# Binding the edge of a sheet in L-serine ammonia-lyase

An exposed β-strand poses a particular chemical problem. Its backbone offers hydrogen bonds to any strand that lines up beside it, but those bonds say little about which side chains belong there. At this site, a binder also had to suit a mixture of aliphatic, histidine and charged side chains along the strand, and a neighboring helix with both nonpolar and basic residues.

The target was L-serine ammonia-lyase from Lactobacillales, possibly a single domain of the enzyme: MTNRYKSVFDIIGPVMVGPSSSHTAGAVAIGRAGNKLFGGVPRKVTVHYYGSFAQTHRGHGTDYAIAAGILGFDTDDLRVPNAPEIAKKRGIDIRFVEEDGPSPIDHPNTAILDMSSGTKKAQISGCSIGGGSIEIRHLVIHDRI

The starting design was a 63-residue minibinder: QDEGLKVEIDILLRLGDADDFEIELEDDEDDDPDYVDLVLRLYDANGNIVSEEIYEVRREREQ

Predicted structure:
């Protein structure tokens, strides 16, 4: 089964920090992609970690990195380490869940963001592929007519 | 009154962490209301569009 859509965004190559930042810079990028897809900061987010993210997110910066991205911060924003506290003060409910099964998008650094505000809901599934780069592999938007 | 509609997309979108980008759903006035456009834009540091992809995607009714 081939990919259904490929983006030209890959044409400029990685604009990134080194490989050691994949759990931080990549996580921020996933959160930012969620923010862009949702059209702003969701009131409620459940972050589902798979694989390496599920095993390492505690005690590492992955939680605050994803929260920072959800809030719309850039990867080099000085507020990144404080993002979960900032989200809480703003009434943004972000929960982190470790998942035991295989990644639904078949990648060791997978995060799936279930986002909602009232009746608006969206989901983005992404993975950090190293050096701060990410791939978004699945999108769901719930729309009301 | 208010039936849920869903847009679900399998995609391969690779993004770097430094550039600005947009991911949007836009209605196309000329198209069937069962379809929306997924708009992907990448911007350079000066705010110029470097790349734009537009995919027509079907809305599905939720069960």
């Amino acid at each position: 089964m081939t990919n259904r859509y490929k983006s030209v965004f890959d044409i400029i190559g990685p604009v990134m920090v080194g490989p050691s930042s994949s759990h931080t810079a990549g996580a921020v990028a996933i959160g930012r992609a969620g923010n862009k897809l949702f059209g702003g900061v969701p009131r409620k987010v459940t972050v589902h970690y798979y694989g390496s993210f599920a095993q390492t997110h505690r005690g590492h910066g992955t939680d605050y990195a994803i929260a920072a991205g959800i809030l719309g911060f850039d990867t080099d924003d000085l507020r990144v380490p404080n993002a979960p506290e900032i989200a809480k003060k703003r009434g943004i409910d972000i929960r982190f869940v470790e998942e035991d099964g295989p990644s639904p998008i078949d990648h060791p650094n997978t995060a799936i963001l279930d986002m909602s505000s009232g009746t608006k809901k969206a989901q983005i599934s992404g993975c950090s592929i190293g050096g701060g780069s990410i791939e978004i592999r699945h999108l769901v938007i719930h729309d009301r007519i | 009154q208010d039936e849920g509609l869903k847009v679900e997309i399998d995609i391969l979108l690779r993004l770097g962490d430094a550039d600005d980008f947009e991911i949007e759903l836009e209605d196309d006035e000329d198209d069937d209301p069962d379809y929306v456009d997924l708009v992907l834009r990448l911007y350079d540091a000066n705010g110029n569009i470097v790349s734009e992809e537009i995919y027509e995607v079907r809305r599905e009714r939720e069960q």

All structures and effects on binding described here came from computational prediction, not from experiment. Each candidate was built from, and compared with, the best design up to that point, called the template.

In the starting model, the binder's first strand and the loop after it ran along target residues I134 to I145. Its second strand met the target helix bearing R32, A33, K36 and L37.

## The binder's tail and the center of the interface

The first candidate, E62D, was predicted to leave binding about the same. In the binder's C-terminal tail, E62 had both hydrogen-bonded to the target's H142 and rested against it. The shorter aspartate kept only the hydrogen bond, suggesting that the extra surface contact was worth little. The starting design remained the template.

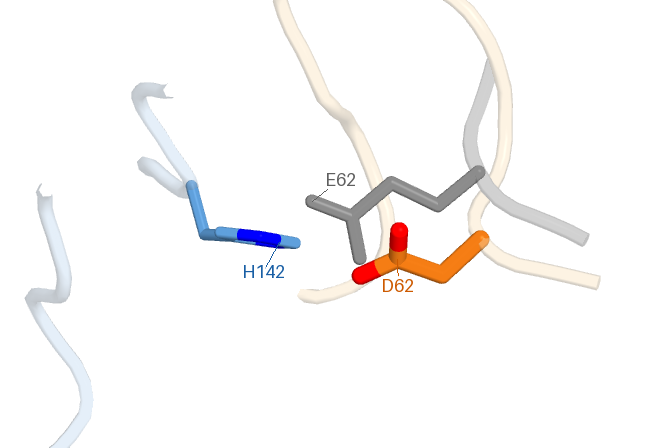
E62D beside target H142, with the old side chain in gray, the new one in orange and target residues in blue, as in all the close-ups. Each close-up shows one of several predicted models, with close polar atoms joined by dashes; a bond that most other predictions lack is treated as absent in the text.

L12V, in the loop after the first strand, was computed to be neutral. Valine still touched the target's E135, but the pose shifted, the backbone hydrogen bond to target S7 disappeared, and binder L13 left target F9. These contacts with the target's N-terminal segment appeared dispensable. The substitution was not kept.

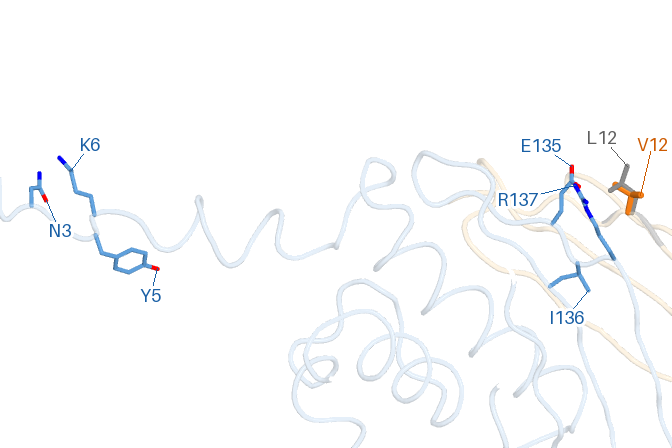
L12V with target N3, Y5, K6, E135, I136 and R137.

L25M in the second strand was likewise expected to have little effect on affinity, and it was set aside. Flexible, nonpolar methionine covered the target's I141 as leucine had. Again the pose moved and binder L13 lost touch with target F9, at no apparent cost.

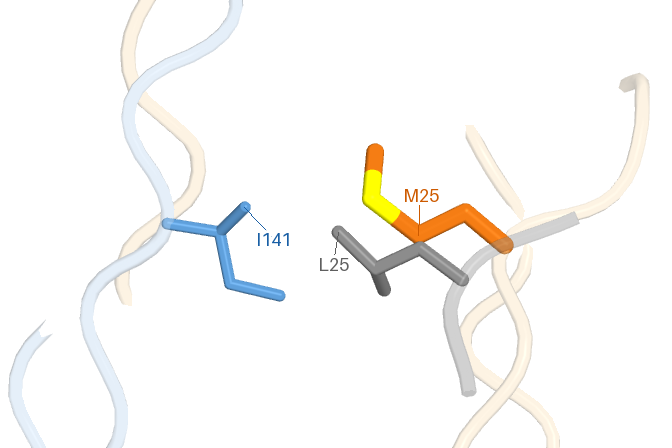
L25M next to target I141.

L13F was predicted to boost binding and became the template. The binder's leucine had leaned on target F9 while its backbone bonded to target I136. In a shifted pose, phenylalanine kept that bond and laid its side chain against I136 itself, while binder G16 gained a backbone hydrogen bond to target S133. The ring may have helped by adding nonpolar contact right beside the paired backbones.

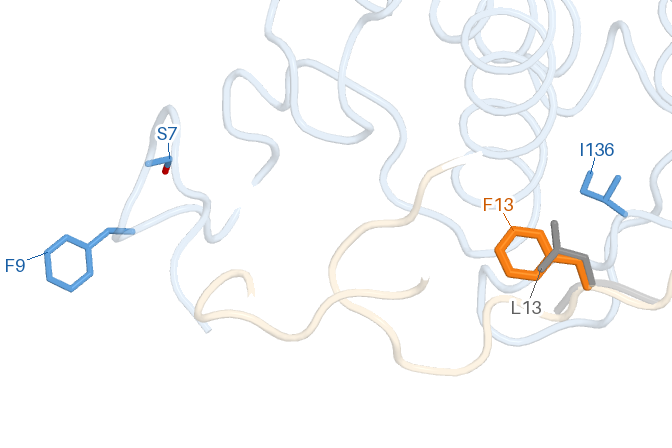
L13F with target S7, F9 and I136.

The next candidate, L40F in the third strand, was computed to be unfavorable and was dropped. L40 had no stable target contact in this template, whereas phenylalanine reached the target's L139. Binder L12 and I23 also picked up contacts with target R137 and K36, respectively. However, backbone hydrogen bonds from binder G16 to target S133 and from binder F21 to target K36 were lost. The bulky ring may have nudged the surrounding interface out of position.

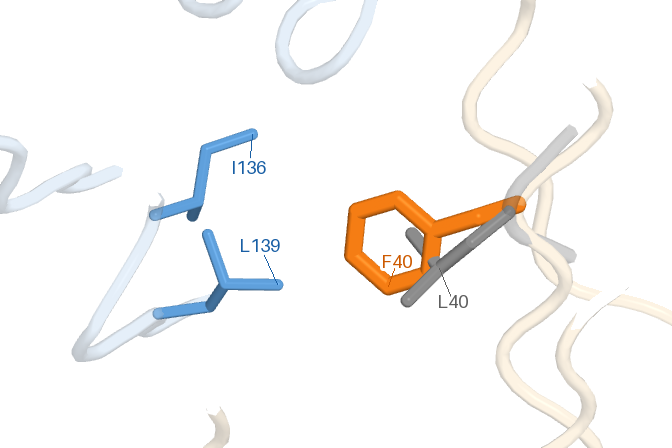
L40F near target I136 and L139.

## The first strand and its surroundings

G4P/L5Y/I11V was expected to enhance affinity, and all three substitutions entered the template. Binder G4 had made no lasting contact, but proline sat against target R144. Y5 kept leucine's backbone bond to target D143 and spread across D143, R144 and I145. V11 reproduced isoleucine's contacts with target I136, R137 and L139.

Nearby, binder D2 and E3 gained backbone hydrogen bonds to target R144 and I145, respectively, although binder G16 lost its bond to target S133 and binder E62 no longer lay against target H142. A stiffer, better-covered strand end was a plausible explanation, but no single substitution could be credited.

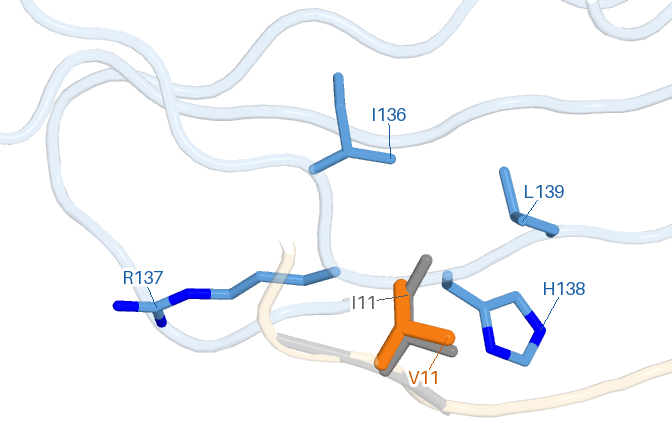
I11V, one of the three substitutions, with target I136, R137, H138 and L139.

R58Y, in the fourth strand, produced no clear change in predicted binding and was not adopted. Neither arginine nor tyrosine made a persistent contact with the target, so exchanging a charge for a ring had little to act on.

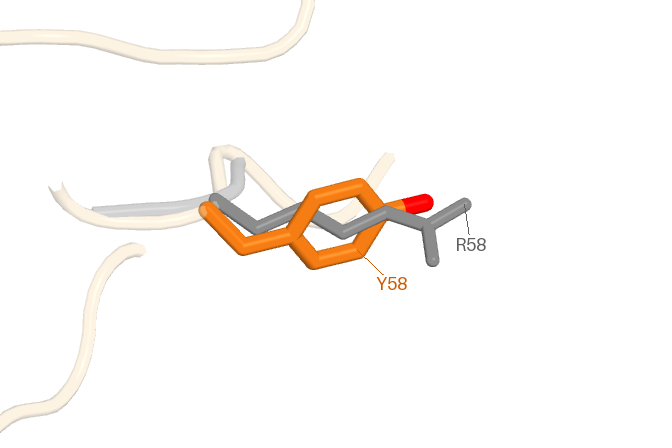
R58Y, with no target residue close enough to be drawn.

G16N was computed to be neither favorable nor unfavorable. The binder's loop glycine had only grazed target S133 and I134, and asparagine settled against S133. There was evidently room for a small polar side chain but no clear reward, so glycine stayed.

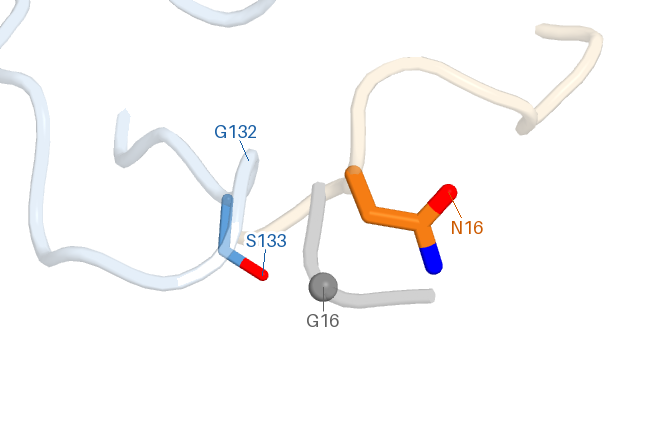
G16N beside target G132 and S133.

K6Y was predicted to diminish binding. In the first strand, the binder's lysine had stretched across target V140 and H142, whereas tyrosine touched only H142. Lysine's flexible hydrocarbon stem probably fitted over the valine better than a rigid ring could. The template kept K6.

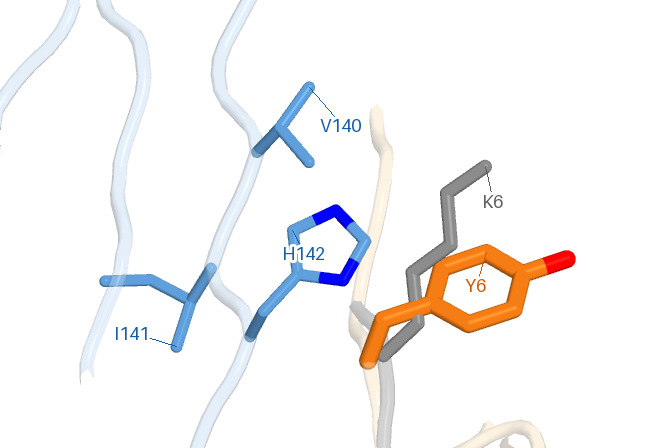
K6Y with target V140, I141 and H142.

## The helix face and the adjoining strand

With E22S, affinity was expected to stay about level. The binder's second-strand glutamate had formed a salt bridge with target K36, which serine hardly reached. Binder D20 formed a salt bridge with K36 instead and may have compensated. E22 was retained.

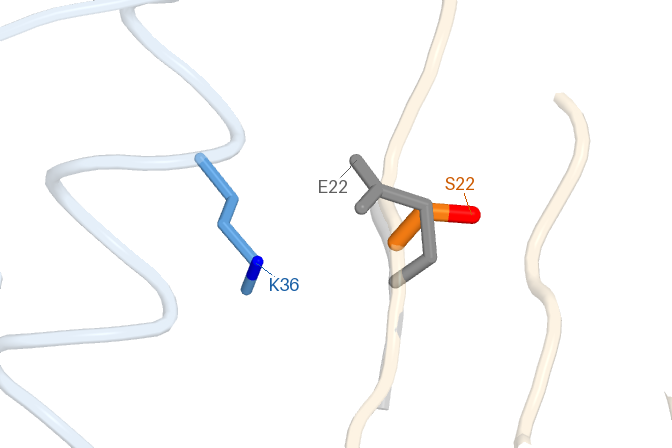
E22S near target K36.

One position earlier, F21D was computed to be strongly unfavorable and was rejected. The binder's phenylalanine had covered target A29, R32, A33 and K36, with a backbone hydrogen bond to K36. The aspartate variant yielded no reliable binding pose, so its contacts could not be read. An acid might seem suited to a basic helix, but the ring had probably been sheltering the alanines and the hydrocarbon stems of arginine and lysine, which a small carboxylate cannot do.

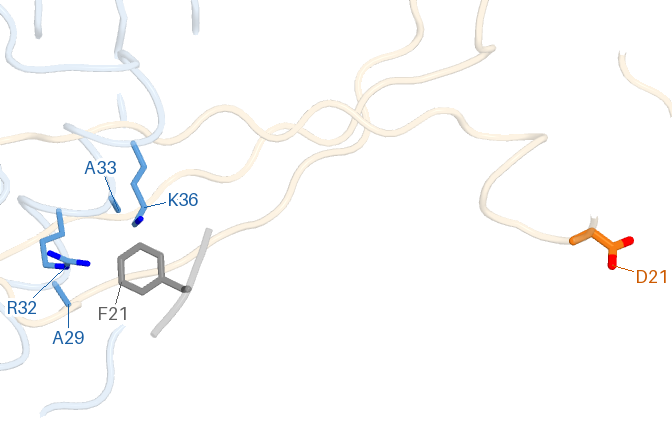
F21D, with the variant laid onto the earlier design's pose, beside target A29, R32, A33 and K36.

I9A/R14V/G16Q left predicted binding essentially unchanged and was not carried forward. Binder A9 kept the backbone bonds to target H138 and L139 but gave up isoleucine's side-chain contact with L139. V14 lost arginine's salt bridge with target E135 and only brushed that residue, I129 and I134. Q16, like glycine, scarcely met target S133. Elsewhere, binder E22 gained contact with target K36, and binder I23 left target L37. The contacts did not explain why these losses were tolerated, and opposing effects could have cancelled.

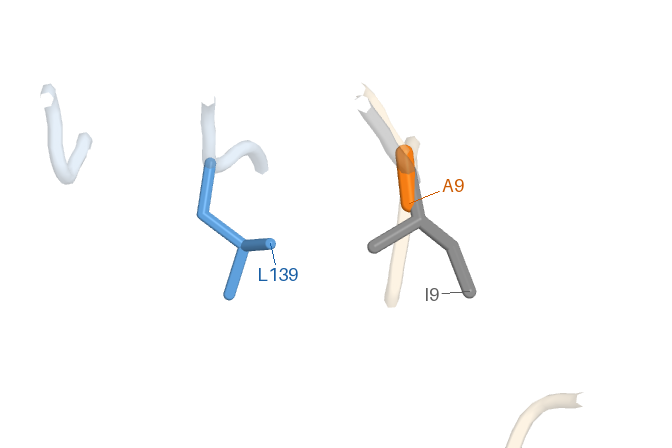
I9A, from the triple substitution, beside target L139.

E3N/I9M/F13Y was expected to reduce affinity sharply, and the template stood. Binder N3 lost the backbone bond to target I145 and only skimmed target D143, while binder D2 lost its backbone bond to target R144. M9 and Y13 kept their backbone bonds but no longer pressed against target L139 and I136, respectively. Because the previous candidate had tolerated losing the L139 contact, a frayed strand end or the added hydroxyl at position 13 seemed likelier causes, though neither was tested alone.

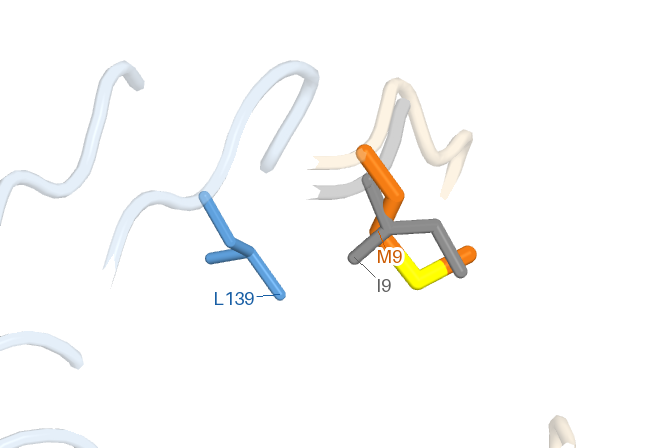
I9M, from the triple substitution, beside target L139.

For I23F, the computed effect was unfavorable, so isoleucine stayed. It had nestled against target A33 and L37, and phenylalanine kept both while extending to target I124. Binder D20 gained a salt bridge with target K36, but binder L38 lost contact with target L139. As at binder position 40, a larger residue reached more of the target while possibly disturbing the fit nearby.

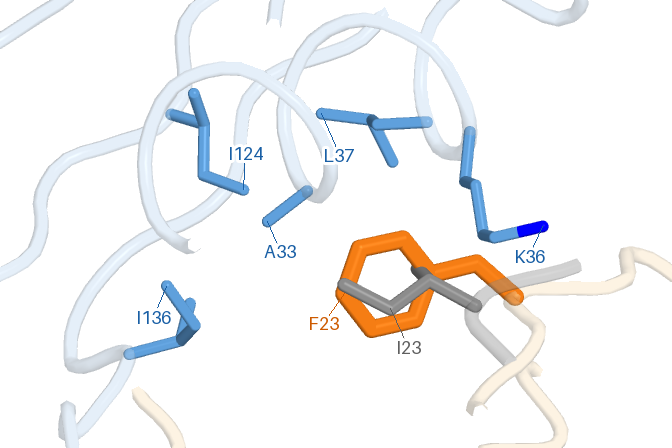
I23F among target A33, K36, L37, I124 and I136.

## The chain ends and the target's strand

E3Q was predicted to boost binding and became the template. Glutamine kept the binder's backbone bond to target I145, and binder G16 regained its bond to target S133. Removing a negative charge near the target's D143 and C-terminus may have helped, though the local contacts showed no difference. Asparagine had also removed that charge, but it was shorter, came with other substitutions and had not kept the backbone bond.

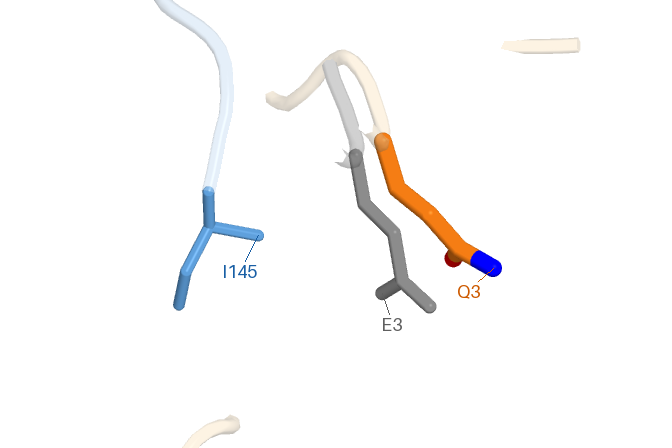
E3Q beside target I145.

E62L was expected to make little difference to affinity and was passed over. Leucine could not replace the binder glutamate's hydrogen bond to target H142 and made only glancing contact. Together with E62D, this suggested that the tail position contributed little.

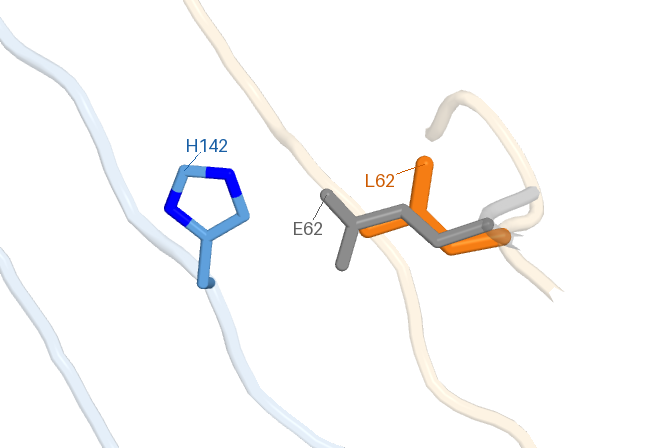
E62L near target H142.

At the binder's other end, D2E was computed to be neutral. Glutamate preserved the salt bridge and backbone hydrogen bond to target R144, but traded the backbone bond with target I145 for a packing contact. Binder P4 also drew away from R144. Either acid seemed adequate, and D2 was kept.

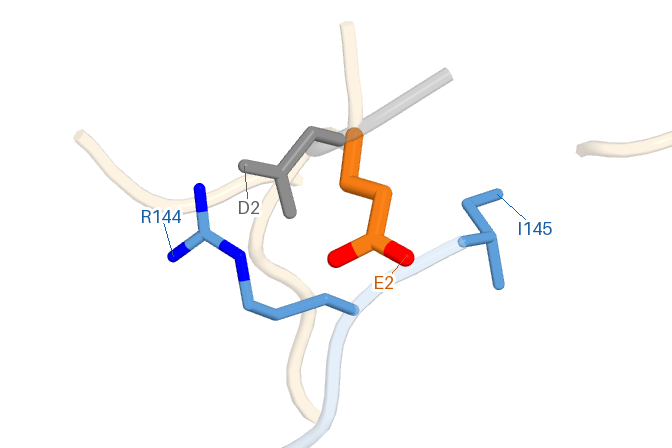
D2E with target R144 and I145.

The charge reversal E8K was predicted to diminish binding and was discarded. Lysine still lay across target H138 and V140, but the binder glutamate's hydrogen bond to H138 was gone. A carboxylate can accept a hydrogen bond from histidine and lysine's ammonium group cannot, which probably explained the difference.

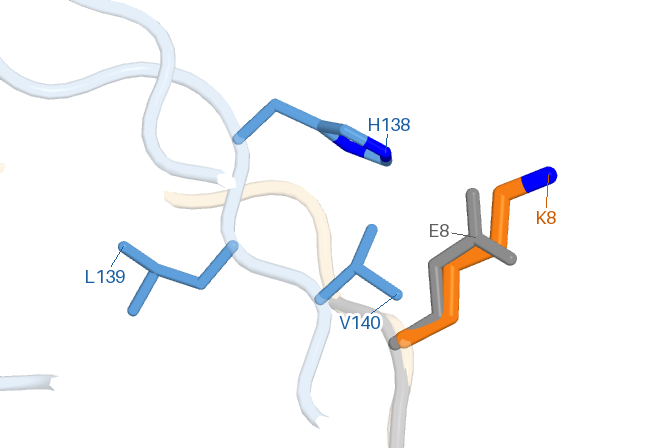
E8K with target H138, L139 and V140.

L12Y brought no appreciable change in expected affinity, and leucine remained. Tyrosine rested against target E135, as leucine and valine had, suggesting that this binder position was indifferent to side-chain size.

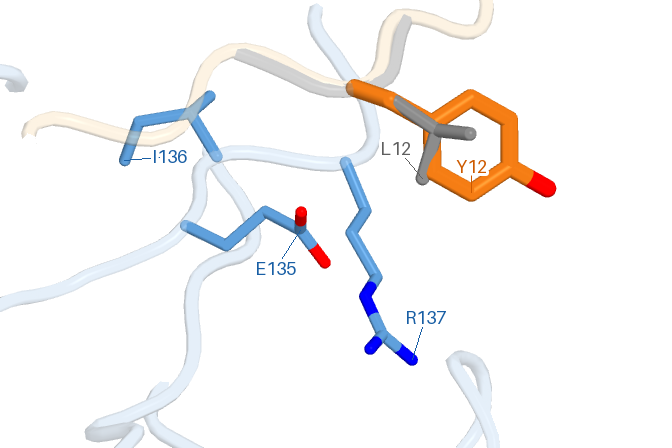
L12Y with target E135, I136 and R137.

## What the site asked of a binder

The best design carried E3Q/G4P/L5Y/I11V/L13F. It had a confidently modelled interface and was predicted to bind far better than the starting design.

Its sequence was: QDQPYKVEIDVLFRLGDADDFEIELEDDEDDDPDYVDLVLRLYDANGNIVSEEIYEVRREREQ

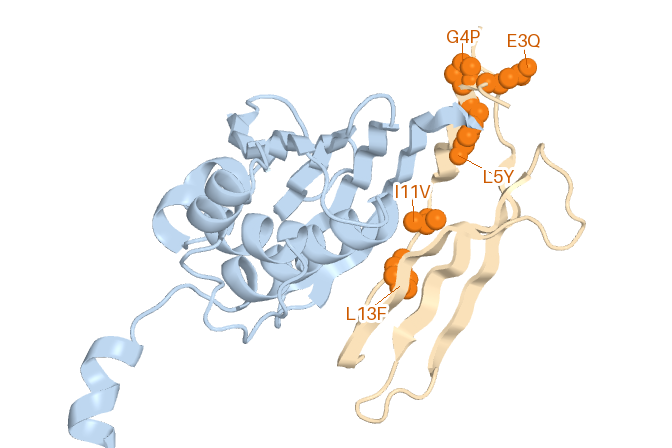
The whole final complex, with the target in pale blue, the binder in pale orange and the side chains that differ from the start as orange spheres.

The predictions favored a binder whose backbone followed the target from S133 to I145 and stayed paired to the very end. There, they preferred glutamine to glutamate at binder position 3 and accepted either acid at position 2, facing target R144. P4, Y5 and V11 were favored as a group. Along the strand, the preferred side chains were a flexible lysine at binder position 6 over target V140 and H142, a hydrogen-bond acceptor at 8 for target H138, and phenylalanine at 13 against target I136.

On the target helix, the predictions favored a large nonpolar residue at binder position 21 and a compact aliphatic one at 23, with an acid nearby for the basic side chains. Binder positions 12, 16, 22, 25, 58 and 62 tolerated the substitutions tried.

The changes to avoid were aspartate at binder position 21, lysine at 8, aromatic rings at 6, 23 or 40, and the combination E3N/I9M/F13Y. In these models, reaching more of the target did not help when the neighboring contacts gave way.